# Side-chain swaps in a nanobody against a Deinococcus protein

The target was a Deinococcus protein containing a methylated-DNA-[protein]-cysteine S-methyltransferase DNA-binding domain: MKYTGTSMDEAFKKAVVQVVLGIPYGQTMSYGGVALEAGYPGYARHVGNLLAGLSEDDAFEVPWHRVINRSRGISTYRRGIGDLQRKLLVAEGVTFKGEKIAKEHFLG

The starting binder was a nanobody: QVQLVESGGGLVQAGGSLRLSCAASGSISRIVFMGWYRQAPGKERELVAAIFPRGRTNYADSVKGRFTISRDNAKNTVYLQMNSLKPEDTAVYYCNFLLLGGSGGRFSADDYWGKGTPVTVSS

The site was a largely helical surface, including the target's Ala52 to Trp64 stretch, its Leu84 to Glu92 helix and a loop carrying Tyr25. Numbering is sequential along each chain, without antibody conventions, and all swaps are in the nanobody. Every structure and binding effect here was computed, and none was measured.

## 1. V32L and R56I

Val32 in CDR1 grazed the target's Phe60 and Leu88, while Arg56 in CDR2 lay against its Tyr25. The calculation favored this mutant, making it the best design so far. Leu32 packed against Phe60, and Ile56 kept the Tyr25 contact. Leucine's longer reach or isoleucine's nonpolar surface may have suited these aromatic rings.

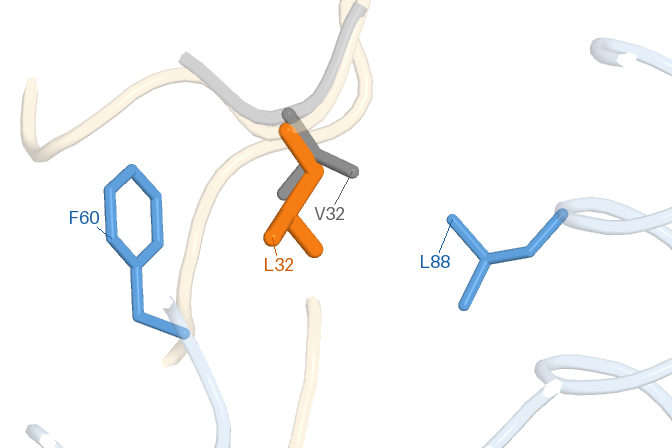
V32L beside the target's Phe60 and Leu88, with the old side chain gray, the new one orange and target residues blue. In every panel, a dashed line is a polar contact in that particular model; the description keeps to bonds found in a majority of the models.

## 2. F33W and I56V

Phe33 in CDR1 rested on the target's Lys87, Leu88 and Ala91, and Ile56 on its Tyr25. The mutant was expected to be a much weaker binder and was dropped. No reliable complex emerged. Tryptophan may have been too bulky against the helix, though the shorter valine could also have contributed.

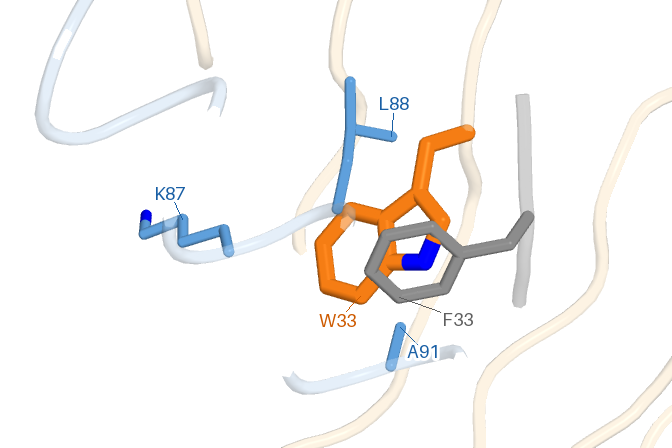
F33W with the target's Lys87, Leu88 and Ala91.

## 3. A50V and D111T

Ala50 in CDR2 touched the target's Ala91, and Asp111 in CDR3 formed a salt bridge with its Lys87. The calculation strongly disfavored the pair. The nanobody could not be placed with confidence. Threonine cannot form that salt bridge, and valine might have crowded a close alanine-to-alanine contact.

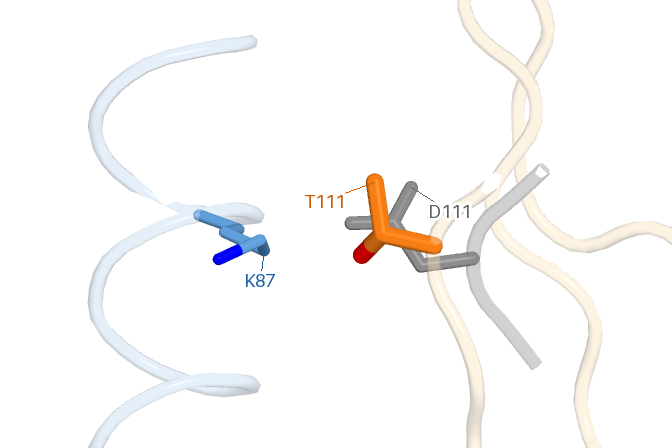
D111T beside the target's Lys87.

## 4. L100K and F107Y

In CDR3, Leu100 lay against the target's Glu56, and Phe107 against its Ala59, Trp64 and Leu84. By the model, binding was about equally likely, so neither swap was kept. Lys100 packed on Phe60, while Tyr107 hydrogen-bonded to the target backbone at Leu51 and Ala52. Stripping water from the new hydroxyl may have offset those bonds.

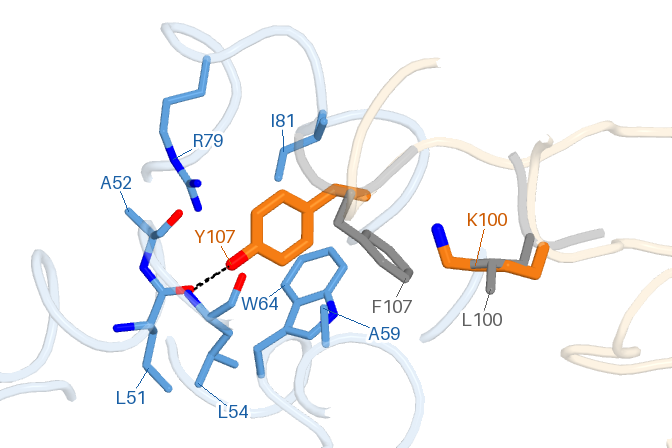
F107Y and L100K, with target residues including Leu51, Ala52, Ala59 and Trp64.

## 5. F33Y and N58G

Phe33 covered the target's Lys87, Leu88 and Ala91. Asn58 in CDR2 hydrogen-bonded to the Ala91 backbone and touched Glu92. This mutant was far less likely to bind, by the model, and was set aside. Its placement was uncertain. Glycine removed a hydrogen-bonding side chain, and tyrosine brought a hydroxyl to a largely nonpolar contact, so either could have hurt.

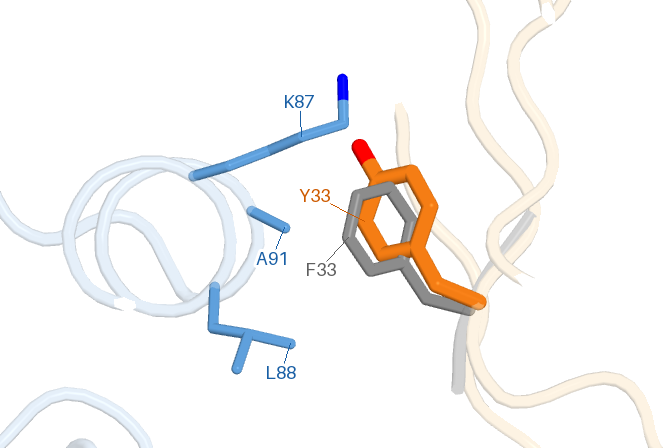
F33Y against the target's Lys87, Leu88 and Ala91.

## 6. G105R and R106A

In CDR3, Gly105 had no steady contact and Arg106 only brushed the target's Ala52. Expected to be a stronger binder, this mutant became the best design so far. Arg105 skimmed the target's Glu56, Ala106 settled against Ser55, and Phe107 gained Ala52 and Ile81 while losing Leu84. Shifting the arginine may have helped the loop seat itself.

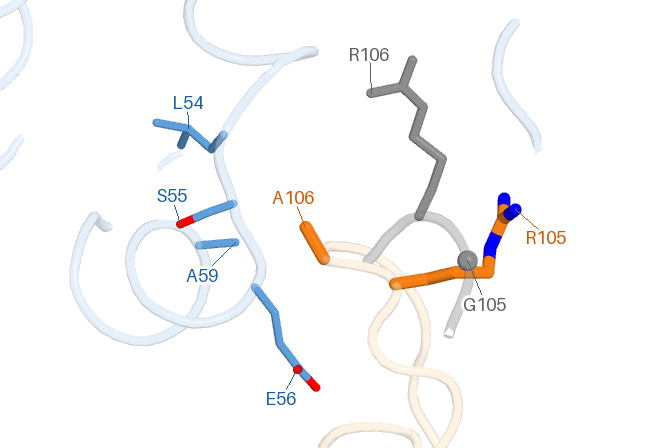
R106A and G105R near the target's Leu54, Ser55, Glu56 and Ala59.

## 7. R30W and F107W

Arg30 in CDR1 formed a salt bridge with the target's Asp57 and leaned on Phe60. Phe107 contacted the target's Ala52, Trp64 and Ile81. The mutant was heavily disfavored by the calculation and discarded. Trp30 touched Asp57 and Phe60 without the charge pairing, while Trp107 spread over more of the target and made backbone hydrogen bonds. The extra contact perhaps failed to repay the lost salt bridge, or reflected crowding.

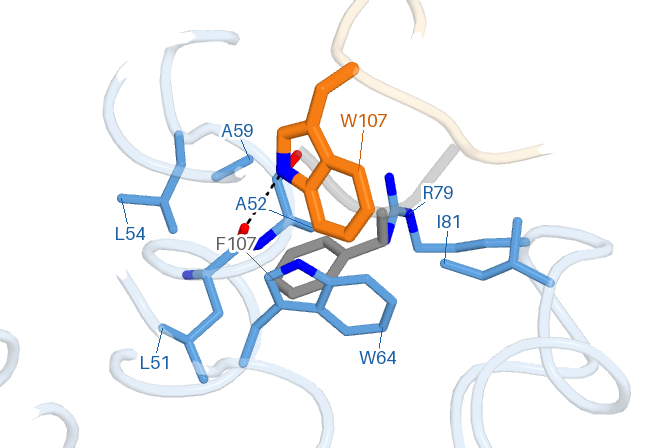
F107W among target residues including Leu51, Ala52, Trp64, Arg79 and Ile81.

## 8. A106K and A109L

These CDR3 alanines touched the target's Ser55 and Leu84, respectively. The calculation had no real preference, and both alanines stayed. Lys106 barely reached the target's Leu54, while Leu109 added Trp64 to its Leu84 contact. Small gains and losses elsewhere may have balanced out.

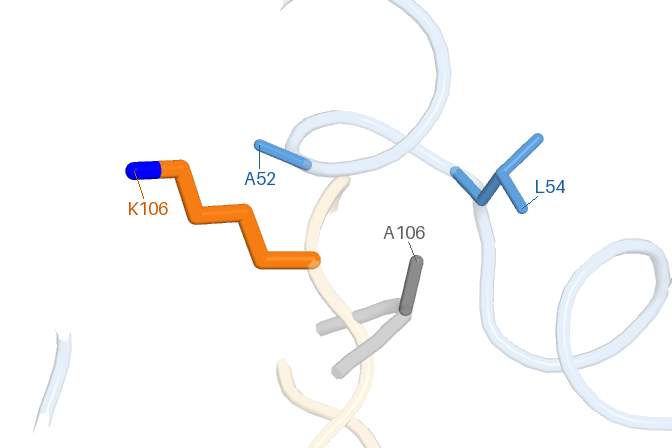
A106K near the target's Ala52 and Leu54.

## 9. I56R and G101L

Ile56 sat against the target's Tyr25, and Gly101 in CDR3 grazed its Glu56. The model rated this mutant less likely to bind, so it was left behind. Arg56 and Leu101 made much the same contacts, which explained little. The result fitted a preference for isoleucine at 56, but losing glycine's flexibility could also account for it.

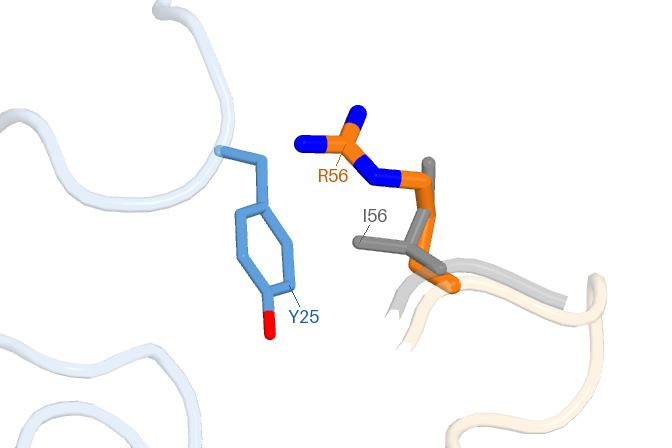
I56R beside the target's Tyr25.

## 10. F52L and A106I

Phe52 in CDR2 spanned the target's Tyr25, Ala91 and Glu92, and Ala106 touched its Ser55. A much weaker binder was expected, and neither swap survived. The model found no dependable arrangement. Leucine may have been unable to replace the broad ring, or branched isoleucine may have disturbed CDR3.

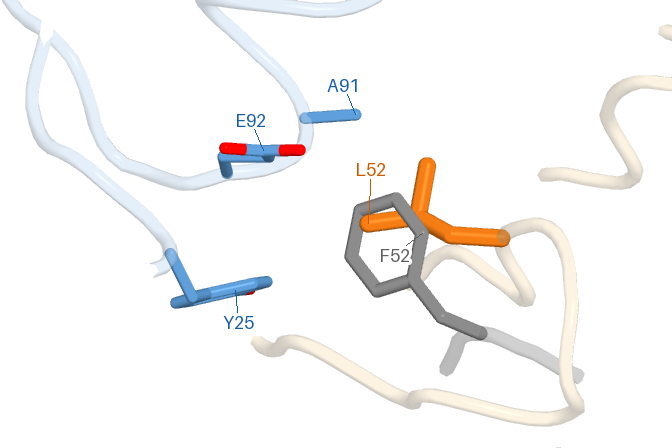
F52L with the target's Tyr25, Ala91 and Glu92.

## 11. R30V and N58E

Arg30 paired with the target's Asp57, and Asn58 hydrogen-bonded to its Ala91 backbone. The calculation disfavored this mutant by a wide margin, and it was dropped. No trustworthy structure resulted. Valine could not keep the salt bridge, while glutamate lacked asparagine's hydrogen-bond donor and might have been repelled by the target's Glu92.

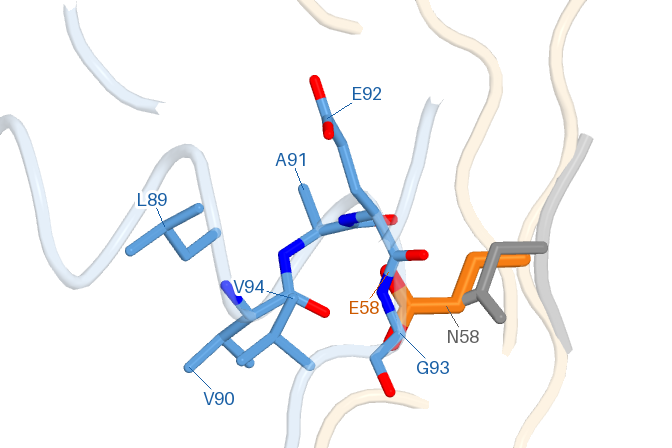
N58E beside the target's Leu89 to Val94 stretch, including Ala91 and Glu92.

## 12. R54D

Arg54 in CDR2 formed a salt bridge with the target's Glu61. The mutant was more likely to bind, by the model, and took over as the best design so far. Asp54 packed against the target's Tyr25 and hydrogen-bonded to it, while Leu100 gained a contact with Phe60. A short side chain's bond to tyrosine was apparently worth more than the flexible arginine's salt bridge.

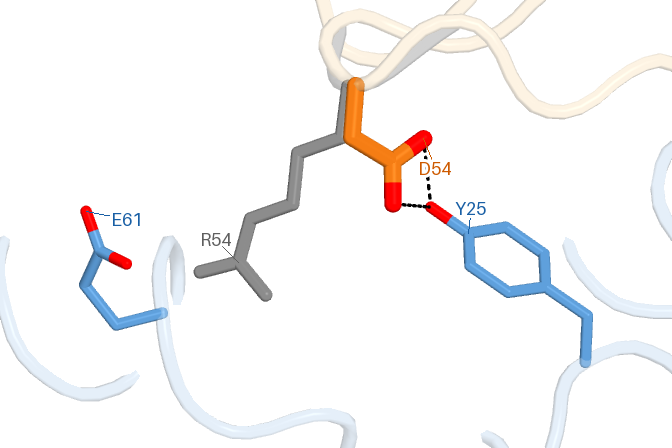
R54D with the target's Tyr25 and Glu61.

## 13. S103F and F107Y

Ser103 in CDR3 brushed the target's Glu56, while Phe107 nestled among its Ala52, Ala59, Trp64 and Ile81. This mutant was expected to be a weaker binder and was not kept. Tyr107 preserved that packing and added backbone hydrogen bonds, but Phe103 hardly touched the target. Since Tyr107 had appeared in the neutral mutant 4, an exposed Phe103 was a plausible but unproven cause.

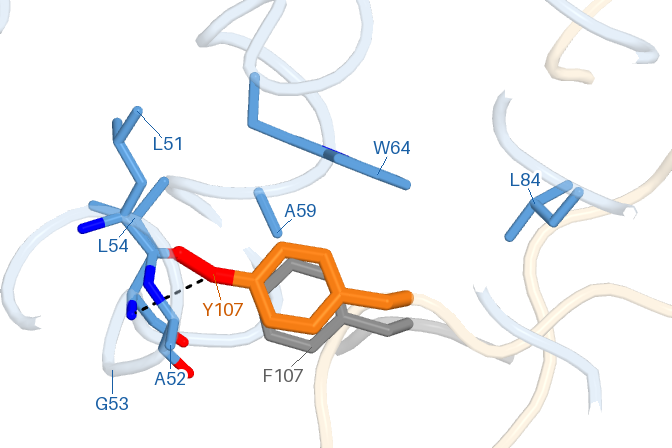
F107Y among target residues including Leu51, Ala52, Leu54, Ala59 and Trp64.

## 14. I31L

Ile31 in CDR1 made only glancing contact with the target's Phe60. The swap left the modelled likelihood of binding about the same, so isoleucine remained. Leu31 was just as peripheral, which probably explained the indifference, even though neighboring Arg30 gained a salt bridge to the target's Glu56.

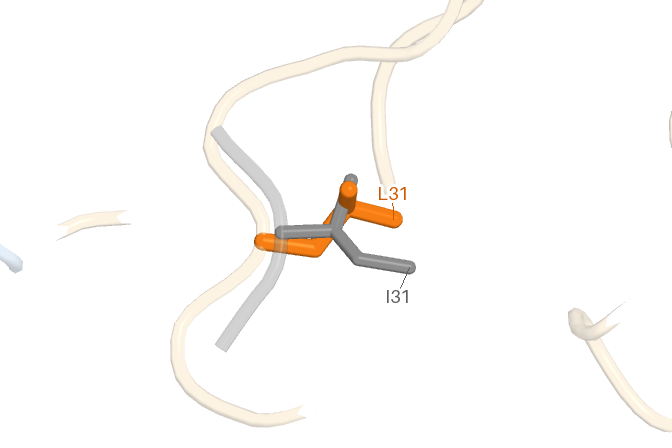
I31L, with no target residue close enough to be drawn.

## 15. F33L and F107N

Phe33 lay across the target's Lys87, Leu88 and Ala91, and Phe107 met its Ala52, Ala59, Trp64 and Ile81. By the model, binding became far less likely, and both phenylalanines stayed. Leu33 retained only Ala91, and Asn107 only Trp64 and Ile81. The smaller side chains probably left these nonpolar surfaces poorly covered, though their effects could not be separated.

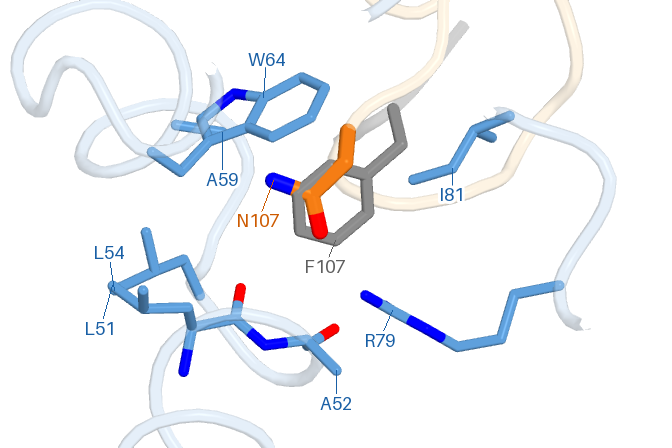
F107N with target residues including Ala52, Ala59, Trp64 and Ile81.

## 16. R30N and F52I

Arg30 engaged the target's Asp57 and Phe60, while Phe52 bridged its Tyr25, Ala91 and Glu92. Strongly disfavored by the calculation, this mutant was discarded. Its position on the target was unresolved. Losing arginine's charge, phenylalanine's flat ring or both could have been responsible.

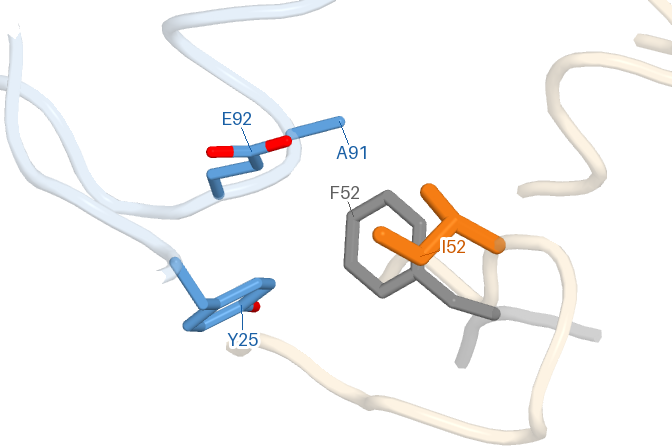
F52I near the target's Tyr25, Ala91 and Glu92.

## 17. R30Y

Here Arg30, with its salt bridge to the target's Asp57 and its packing on Phe60, was swapped alone. The mutant was expected to be a weaker binder, so arginine stayed. Tyr30 kept Phe60 but lost Asp57. This suggested that the charge pairing mattered, consistent with every other replacement tried here.

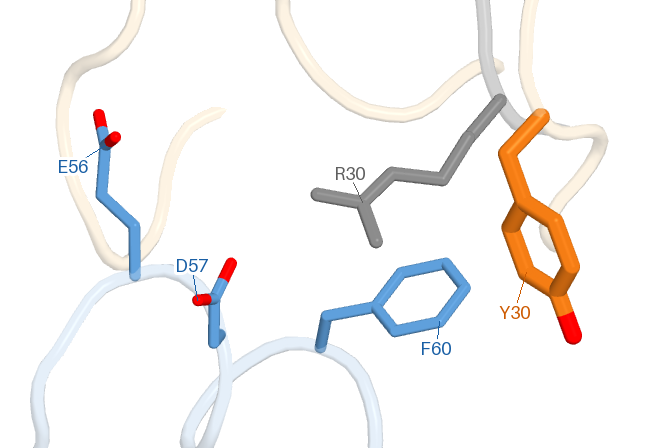
R30Y beside the target's Glu56, Asp57 and Phe60.

## What the target wants from a binder

The best design overall was mutant 12, carrying V32L, R54D, R56I, G105R and R106A. It had a confidently modelled interface and was expected to be a much stronger binder than the starting nanobody.

Its sequence was: QVQLVESGGGLVQAGGSLRLSCAASGSISRILFMGWYRQAPGKERELVAAIFPDGITNYADSVKGRFTISRDNAKNTVYLQMNSLKPEDTAVYYCNFLLLGGSGRAFSADDYWGKGTPVTVSS

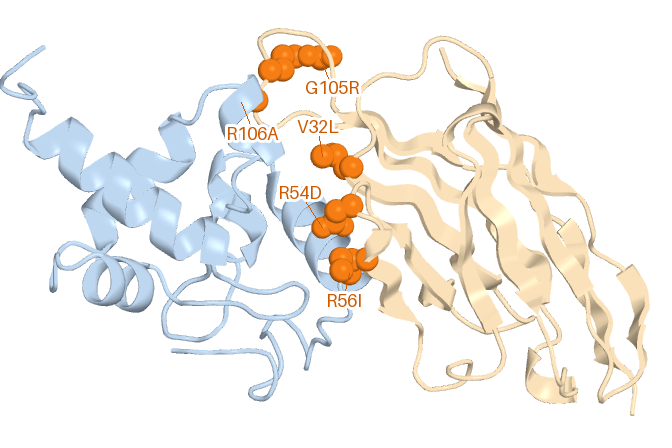
The final complex, with the target pale blue, the nanobody pale orange and the side chains that differ from the start as orange spheres.

The predictions favored phenylalanine at three nanobody positions: 33 against the target's Lys87, Leu88 and Ala91; 52 between Tyr25 and the end of that helix; and 107 among Ala52, Ala59, Trp64 and Ile81. Tyrosine at 107 was tolerated in one mutant. These preferences were inferred from paired swaps, as were those for nonpolar Leu32 against the target's Phe60, Ile56 against its Tyr25, and Arg105 with Ala106 in CDR3.

Single swaps gave the clearest evidence, favoring positive Arg30 opposite the target's Asp57 and short, hydrogen-bonding Asp54 beside its Tyr25. The predictions also supported, less directly, keeping Asn58 for the target's Ala91 backbone, negative Asp111 for its Lys87, and a small residue at 50.

They argued against removing the charge at 30, shrinking the three phenylalanines or enlarging those at 33 and 107 to tryptophan. Extra bulk at the fringe, as at 101 or 103, brought no predicted benefit in the mutants tried.